The target is a PepSY domain-containing protein: MQLRHMLLAASTLSLATVAFAGPQCTDTPKTGWLTEEAMKQKIAADGYTIDKFKVTAGNCYEIYGKDKNGQKAEVYFNPVDGNVVKAKQG

The starting binder is an antibody Fv, its heavy (H:) and light (L:) chains each numbered sequentially: VH: EVQLVQSGAEVKKPGSSVKVSCKASGGNFRYSLISWVRQAPGQGLEWMGVIIPYYGKANYAQKFQGRVTITADESTSTAYMELSSLRSEDTAVYYCARRSVSYFGLAYWGQGTLVTVSS VL: NFMLTQPHSVSESPGKTVTISCTRSSGSIRGSIVQWYQQRPGSAPTTVIYEYDKRPSGVPDRFSGSIDSSSNSASLTISGLKTEDEADYYCQSRDSKNNVYVFGGGTKLTVL

This is the structural model for those sequences.
């Protein structure tokens, strides 16, 4: 019973982490997030420019833009605190 | 609609200080990048420094290091630039300007504040 | 640490085309993104080109930007010149190593 339930729970947790949705940033409800306006300003303050801004299925704010060196970047931010969760150089 | 409204013109004596205010409306002041740019009569634009109110620490152009202090007050959504030890060559229009989120350029400009330093 | 050099002045007749250069003194012109500003007398600057060659909304398509790696320069081109284009033009870049903005010296455009 214990091992069998643990395997089922692990399988359920594995399904919740399906990679096609990209990074998972938070379980906090949207009422606890920085607003899109505040987040865009914070992202700019951190040295980025924003070409595109999206909310992801993983509860991230995602941008396509330029980093502080002017290089193409795709970056995922935690919408609660604005910290980088994942960054891809383009 | 982002707007920047600056304090009025000032006449100062050499050796004194000036403090110019820049009140922001629209957008999020806390995370804004507020730069100060001056322009002497008949001259070009000269970047002085920047503040992000959230971080509270300003970054200055080397030419102004030690004479300029840039601050921000989140409660009033106002940035300040104070220039000390004024000289006649500090006579200029002083602008505050706010960076775009979409590009590195300064997208929103205050109306400018003329500071005249006369003996 | 780099400088951006512009011609002091340029002039051209209405309906013609003018090009204003912005030459970077050290490091590649592609090494930091270039913006262009227009400043009419008595007014604050406004952006006419960002990211070398892109126009903000409301800027006419007769304003264009380009870069030339061989001369290490960016250029603002204004075609179909109008008298209202008479202004000062500044290029601007950012020195990301020192986290500072750099302006060119400015170019006075006269439309005669």
């Amino acid at each position: 019973m214990q091992l069998r339930h643990m395997l089922l729970a692990a399988s359920t947790l594995s399904l919740a982490t399906v990679a096609f949705a990209g990074p998972q940033c938070t379980d906090t409800p949207k009422t606890g997030w920085l607003t899109e306006e505040a987040m865009k300003q914070k992202i700019a303050a951190d040295g980025y420019t924003i070409d595109k801004f999206k909310v992801t299925a993983g509860n991230c704010y995602e941008i396509y833009g330029k980093d502080k060196n002017g290089q193409k970047a795709e970056v995922y931010f935690n919408p609660v605190d604005g910290n980088v969760v994942k960054a891809k150089q383009g | 609609e982002v707007q920047l409204v600056q304090s009025g013109a000032e006449v100062k004596k050499p050796g004194s200080s000036v403090k110019v205010s820049c009140k922001a409306s629209g957008g999020n002041f806390r995370y804004s990048l507020i730069s100060w740019v001056r322009q002497a009569p008949g001259q070009g634009l000269e970047w002085m420094g920047v503040i992000i109110p959230y971080y509270g620490k300003a970054n200055y152009a080397q030419k102004f290091q030690g004479r300029v202090t840039i601050t921000a007050d989140e409660s009033t959504s106002t940035a300040y630039m104070e220039l000390s030890s004024l000289r006649s060559e500090d006579t200029a229009v002083y602008y505050c300007a706010r960076r775009s989120v979409s590009y590195f350029g300064l997208a929103y400009w205050g109306q400018g504040t003329l500071v005249t330093v006369s003996s | 640490n780099f400088m951006l050099t512009q011609p002091h002045s340029v002039s051209e007749s209405p309906g013609k085309t003018v090009t204003i250069s912005c030459t970077r003194s050290s490091g590649s012109i592609r090494g930091s993104i270039v913006q262009w500003y227009q400043q009419r007398p008595g007014s604050a600057p406004t952006t006419v080109i960002y990211e070398y060659d892109k126009r903000p909304s409301g800027v006419p398509d007769r304003f264009s930007g380009s870069i030339d790696s061989s001369s290490n320069s960016a250029s603002l081109t204004i075609s179909g010149l109008k008298t209202e284009d008479e202004a000062d033009y500044y290029c601007q870049s950012r020195d990301s190593k020192n986290n500072v903005y750099v302006f060119g010296g400015g170019t006075k455009l006269t439309v005669l």

All structures here are computed, and each mutation's effect is inferred from them rather than measured.

With leucine in place of L:Glu51, predicted binding falls sharply. This CDR-L2 glutamate lies near the target's like-charged Asp51 but forms a salt bridge with its Lys66. The mutant has no reliable pose, so I can only infer that the bridge is worth more than relief from the repulsion.

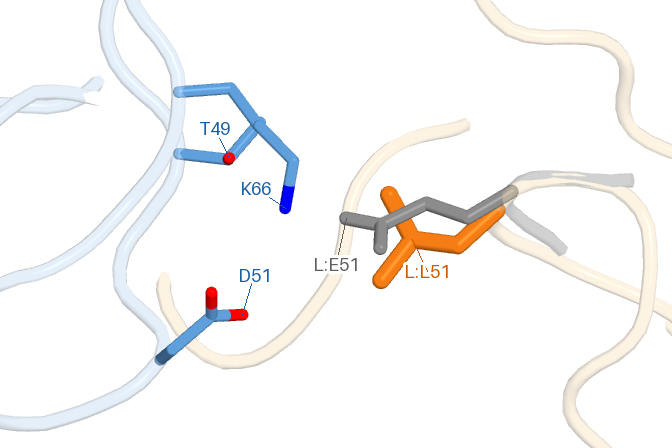
Leucine (orange) in place of L:Glu51 (gray), overlaid on the earlier pose, with target Thr49, Asp51 and Lys66 in blue. These views use one predicted model apiece and draw its polar contacts as dashes; a bond that most other predictions lack is treated as absent in the text.

The next design puts aspartate in place of H:Tyr31 and methionine in place of H:Leu33, and is predicted to impair binding severely. Both original CDR-H1 residues rest on the target's helix, the tyrosine against Gln41 and Lys42, the leucine against Ala44 and Ala45. Losing the ring or the compact leucine could spoil that fit.

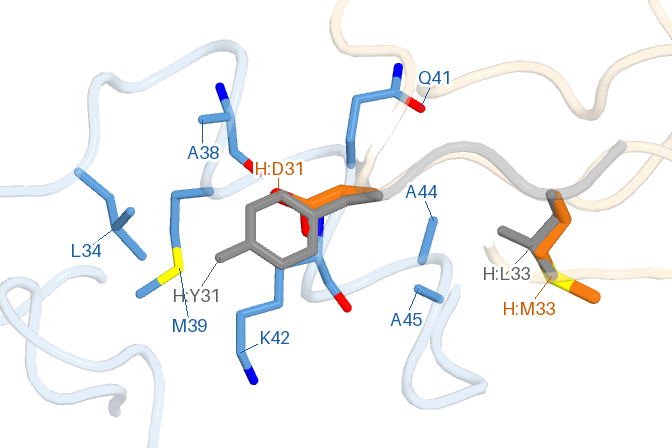
Aspartate in place of H:Tyr31 and methionine in place of H:Leu33, overlaid on the earlier pose beside target Gln41, Lys42, Ala44 and Ala45.

For tyrosine in place of H:Gly27, valine in place of H:Leu33 and proline in place of H:Val101, modelled binding deteriorates greatly. The glycine backbone hydrogen-bonds to target Glu37. H:Val101, in CDR-H3, sits against target Lys40, Gln41 and Ala44 and pairs backbone to backbone with Ile50. Proline, rigid and lacking an amide hydrogen, could disrupt that pairing, though the other mutations may contribute.

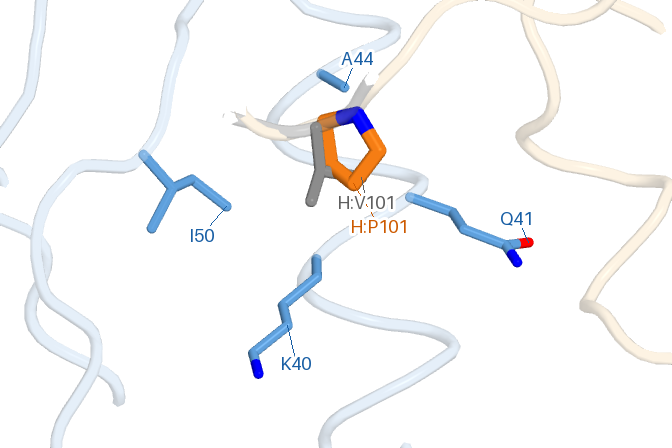
Proline in place of H:Val101, with target Lys40, Gln41, Ala44 and Ile50.

Introducing valine in place of H:Phe104 is expected to lower binding a great deal. This CDR-H3 ring lies against Thr49 and Lys66 on the target's strands, and valine is probably too short to cover them.

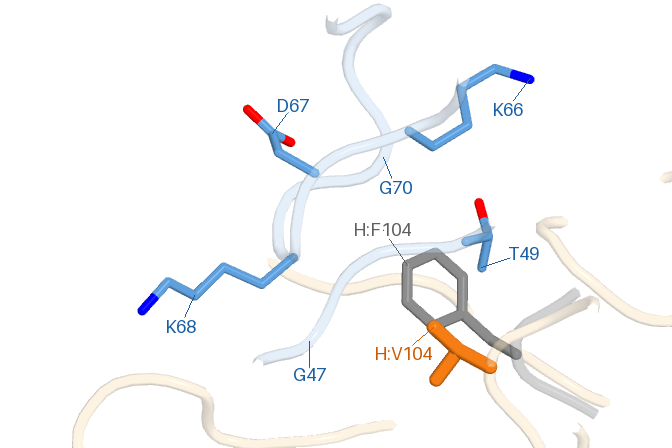
Valine in place of H:Phe104, near target Thr49 and Lys66.

Modelling tyrosine in place of H:Ser32 and methionine in place of H:Ser100 suggests far poorer binding. The serines only graze target Gln41 and Ala44, respectively, so their contacts don't explain the loss. There may simply be no room for larger side chains.

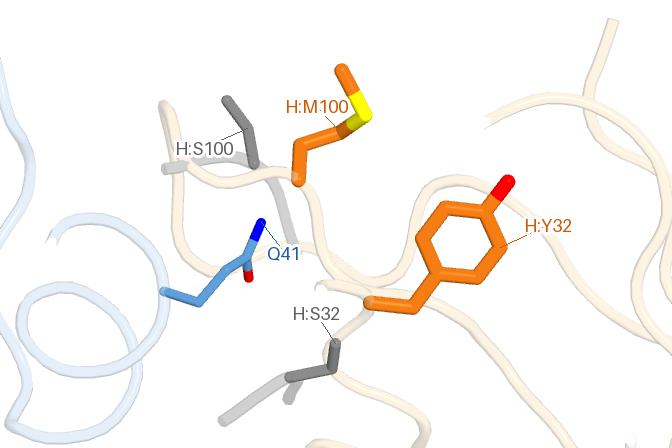
Tyrosine in place of H:Ser32 and methionine in place of H:Ser100, with target Gln41.

A design with leucine in place of H:Asn28, tryptophan in place of H:Tyr31 and glutamine in place of H:Arg99 has much lower predicted affinity. The asparagine lies on target Ala38 and Gln41, beside the tyrosine's patch, while the CDR-H3 arginine hydrogen-bonds to the backbone of target Ala44 and Tyr48. Glutamine may not reach those carbonyls, but I can't separate its effect from the others.

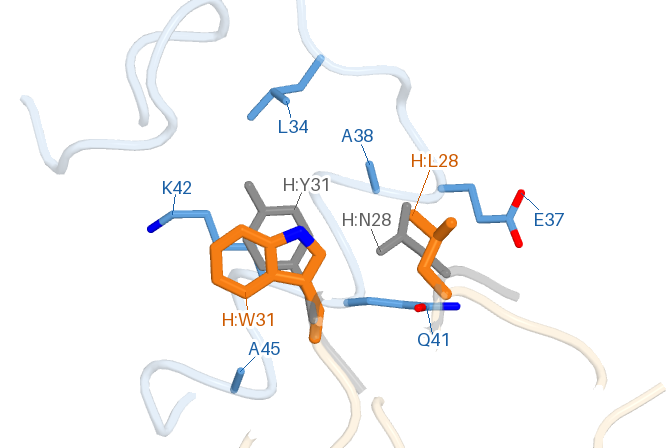
Leucine in place of H:Asn28 and tryptophan in place of H:Tyr31, near target Ala38, Gln41 and Lys42.

With histidine in place of H:Tyr55, phenylalanine in place of H:Arg99 and asparagine in place of L:Ile33, computed binding drops steeply. The tyrosine hydrogen-bonds to target Asp46, and the isoleucine covers target Gly70. No convincing complex emerges, and one plausible reason is that a phenyl ring cannot donate the arginine's hydrogen bonds.

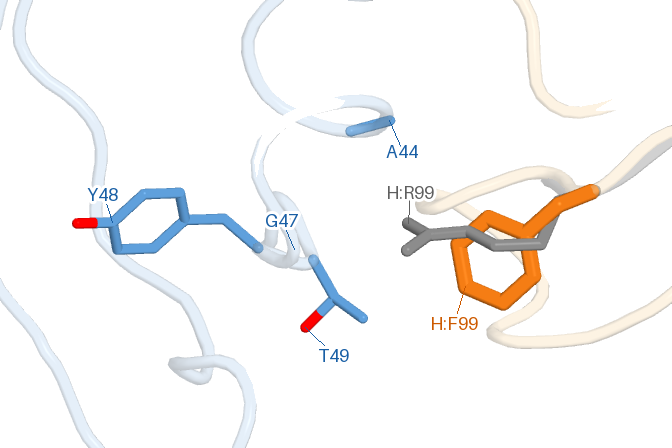
Phenylalanine in place of H:Arg99, overlaid on the earlier pose by target Ala44, Gly47, Tyr48 and Thr49.

Next come methionine in place of H:Arg98 and lysine in place of L:Arg94, which together are predicted to weaken binding badly. H:Arg98 only brushes target Gln41, whereas L:Arg94, in CDR-L3, hydrogen-bonds to the backbone of target Lys68. Lysine keeps the charge but may miss that bond, or H:Arg98 may help shape its own loop.

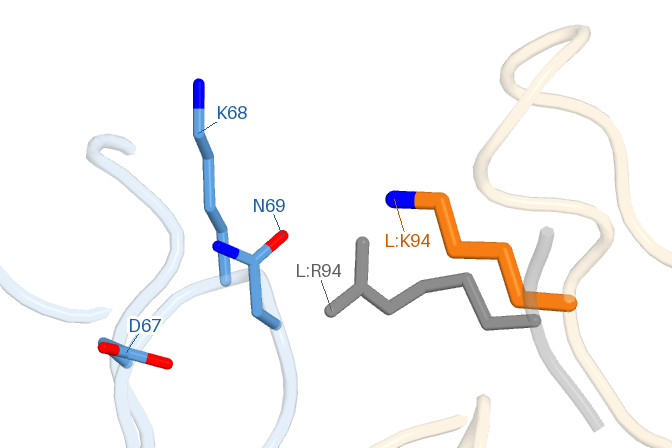
Lysine in place of L:Arg94, overlaid on the earlier pose by target Asp67, Lys68 and Asn69.

For threonine in place of H:Asn28 and valine in place of H:Ile52, predicted binding improves over the starting design. Threonine keeps the packing on target Ala38 and Gln41 and adds backbone and side-chain hydrogen bonds to Glu37. Valine, in CDR-H2, sits on target Ala45 as isoleucine does. A hydroxyl meeting a carboxylate looks the likelier source of the gain, although neither mutation is tested alone. Both carry forward in the best design so far.

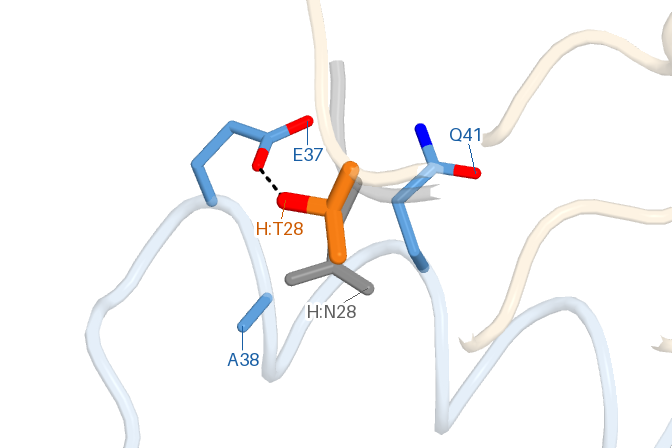
Threonine in place of H:Asn28, with target Glu37, Ala38 and Gln41.

Introducing tryptophan in place of H:Thr28, alanine in place of H:Tyr31 and phenylalanine in place of H:Val101 is expected to cut binding drastically. This removes the hydroxyl that meets target Glu37 and the ring that covers Ala38, Gln41 and Lys42, and adds bulk where valine already fits against the helix. Any of these could be responsible.

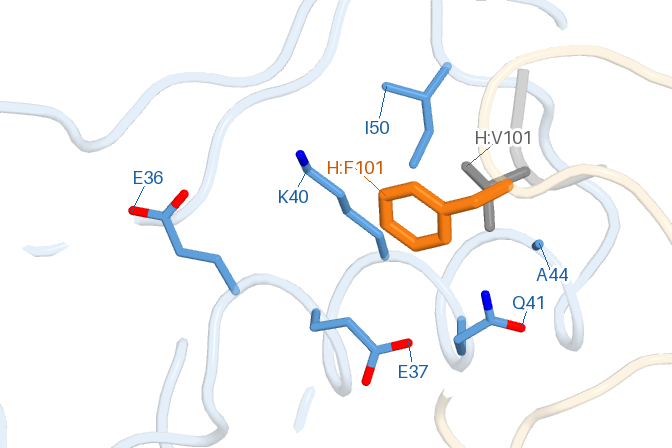
Phenylalanine in place of H:Val101, overlaid on the earlier pose near target Lys40, Gln41, Ala44 and Ile50.

Modelling tyrosine in place of H:Ser102 suggests better binding. The CDR-H3 serine only skims target Thr49, Ile50 and Asp51, while tyrosine packs against Ile50 and hydrogen-bonds to Lys40. A ring with a polar tip seems well suited to a spot where a hydrophobic strand residue neighbours a charged one from the helix. The mutation joins the best design so far.

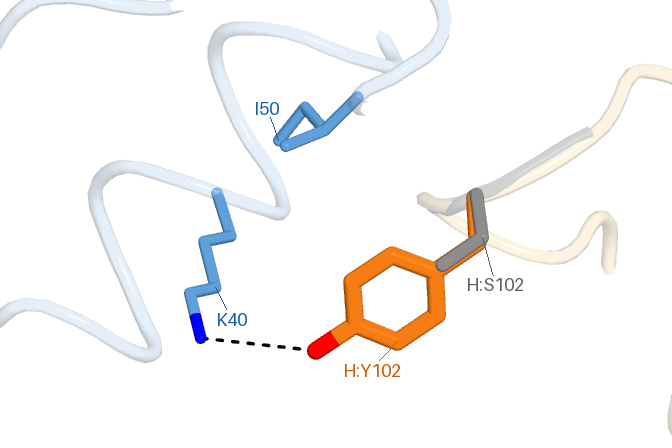
Tyrosine in place of H:Ser102, with target Lys40 and Ile50.

A design with alanine in place of H:Val52, tryptophan in place of H:Tyr55 and leucine in place of L:Ile33 has higher predicted affinity than the best design so far. Alanine largely lets go of target Ala45, and leucine only grazes target Lys66 and Gly70. Tryptophan trades the hydrogen bond to Asp46 for one to the Ala45 backbone, and neighbouring H:Tyr54 now rests on Ala45 and bonds to Asp46. H:Ser32 also gains a hydrogen bond to target Gln41, while H:Thr28 stops packing there. I read this as CDR-H2 resettling on the end of the helix, with no one mutation to credit. All three are kept.

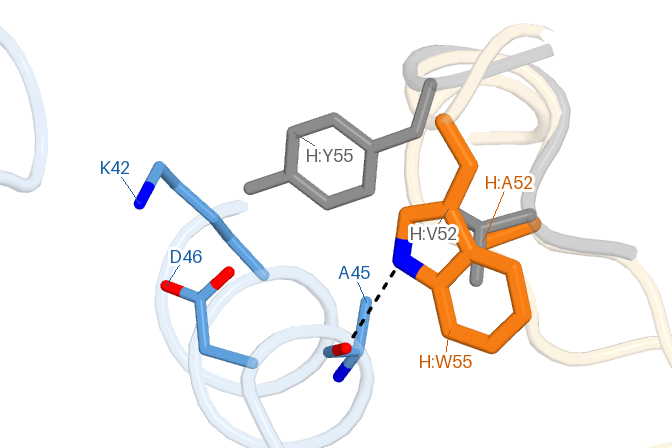
Tryptophan in place of H:Tyr55 and alanine in place of H:Val52, with target Lys42, Ala45 and Asp46.

With asparagine in place of H:Thr28 and serine in place of H:Tyr102, predicted binding falls far below that of the best design so far. Asparagine still touches target Ala38 but loses the hydrogen bonds to Glu37 and Gln41, and serine gives up Lys40 and scarcely reaches Ile50. The pose shifts as well: H:Ser32 and H:Trp55 lose their hydrogen bonds, and H:Leu33 comes off target Ala44. Together, the threonine and tyrosine seem to hold the wider interface in register.

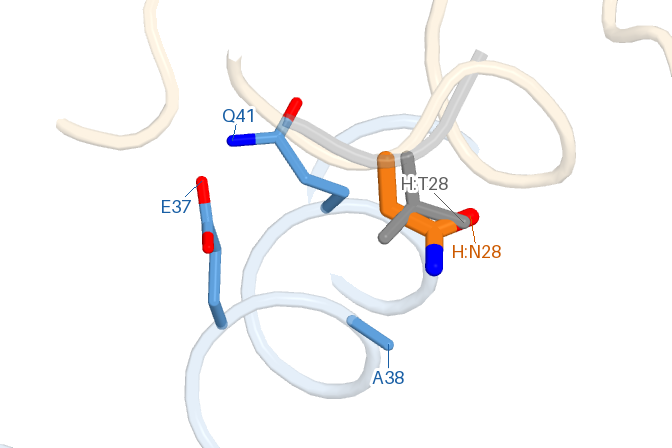
Asparagine in place of H:Thr28, with target Glu37, Ala38 and Gln41.

The next mutation is aspartate in place of H:Val101, and it is predicted to damage binding severely. There is no trustworthy pose to inspect, but burying a carboxylate against target Ala44 and Gln41 is probably costly, even with Lys40 nearby. The proline and phenylalanine designs are also consistent with a need for something small, nonpolar and free to pair its backbone.

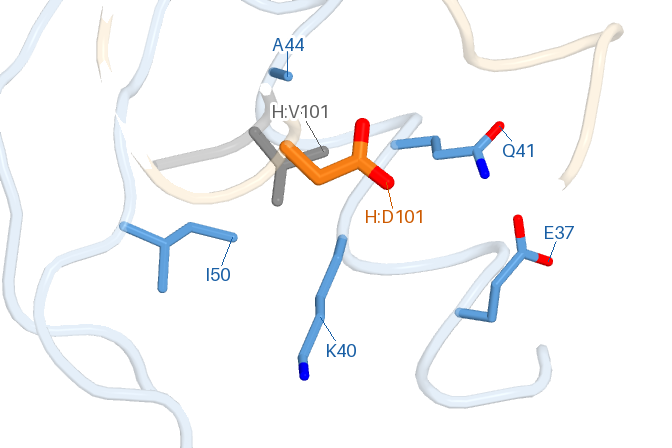
Aspartate in place of H:Val101, overlaid on the earlier pose near target Lys40, Gln41, Ala44 and Ile50.

For phenylalanine in place of H:Trp55, threonine in place of H:Tyr102 and glutamate in place of L:Leu33, computed binding worsens greatly. Phenylalanine has no donor for the backbone of target Ala45, and threonine, like serine, is probably too short to reach Lys40. Without a dependable pose, the glutamate's part is unclear.

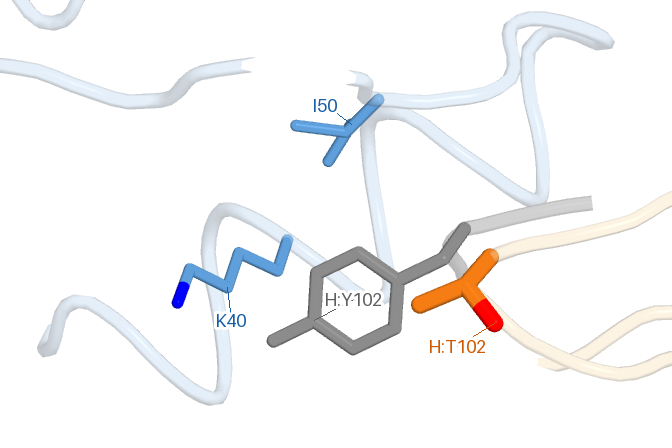
Threonine in place of H:Tyr102, with target Lys40 and Ile50.

The best design overall carries H:Thr28, H:Ala52, H:Trp55, H:Tyr102 and L:Leu33, and is predicted to bind far better than the start.

Its sequence is: VH: EVQLVQSGAEVKKPGSSVKVSCKASGGTFRYSLISWVRQAPGQGLEWMGVIAPYWGKANYAQKFQGRVTITADESTSTAYMELSSLRSEDTAVYYCARRSVYYFGLAYWGQGTLVTVSS VL: NFMLTQPHSVSESPGKTVTISCTRSSGSIRGSLVQWYQQRPGSAPTTVIYEYDKRPSGVPDRFSGSIDSSSNSASLTISGLKTEDEADYYCQSRDSKNNVYVFGGGTKLTVL

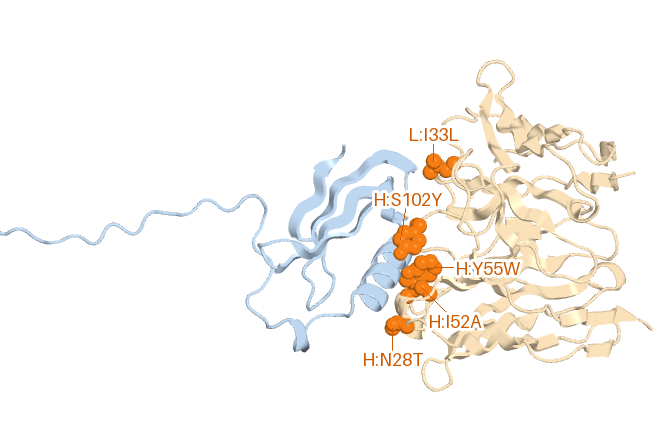
The final complex, with the target pale blue, the binder pale orange and side chains that differ from the start as orange spheres.

The predictions favor a heavy chain that follows the target's helix from Glu37 to Asp46 and reaches the adjoining strand. Single mutations give the clearest guidance: a small nonpolar residue at H:101, an aromatic with a polar tip at H:102, a large hydrophobic ring at H:104, and an acid at L:51 to meet target Lys66. Combined mutations point, less firmly, to a hydroxyl at H:28, tyrosine and leucine at H:31 and H:33, a small H:52 alongside an aromatic hydrogen-bond donor at H:55, and arginines at H:99 and L:94 for the target's backbone carbonyls. They argue against an acid at H:101, and probably against proline or bulk there, against enlarging H:Ser32 and H:Ser100 together, and against shortening the CDR-H3 aromatics.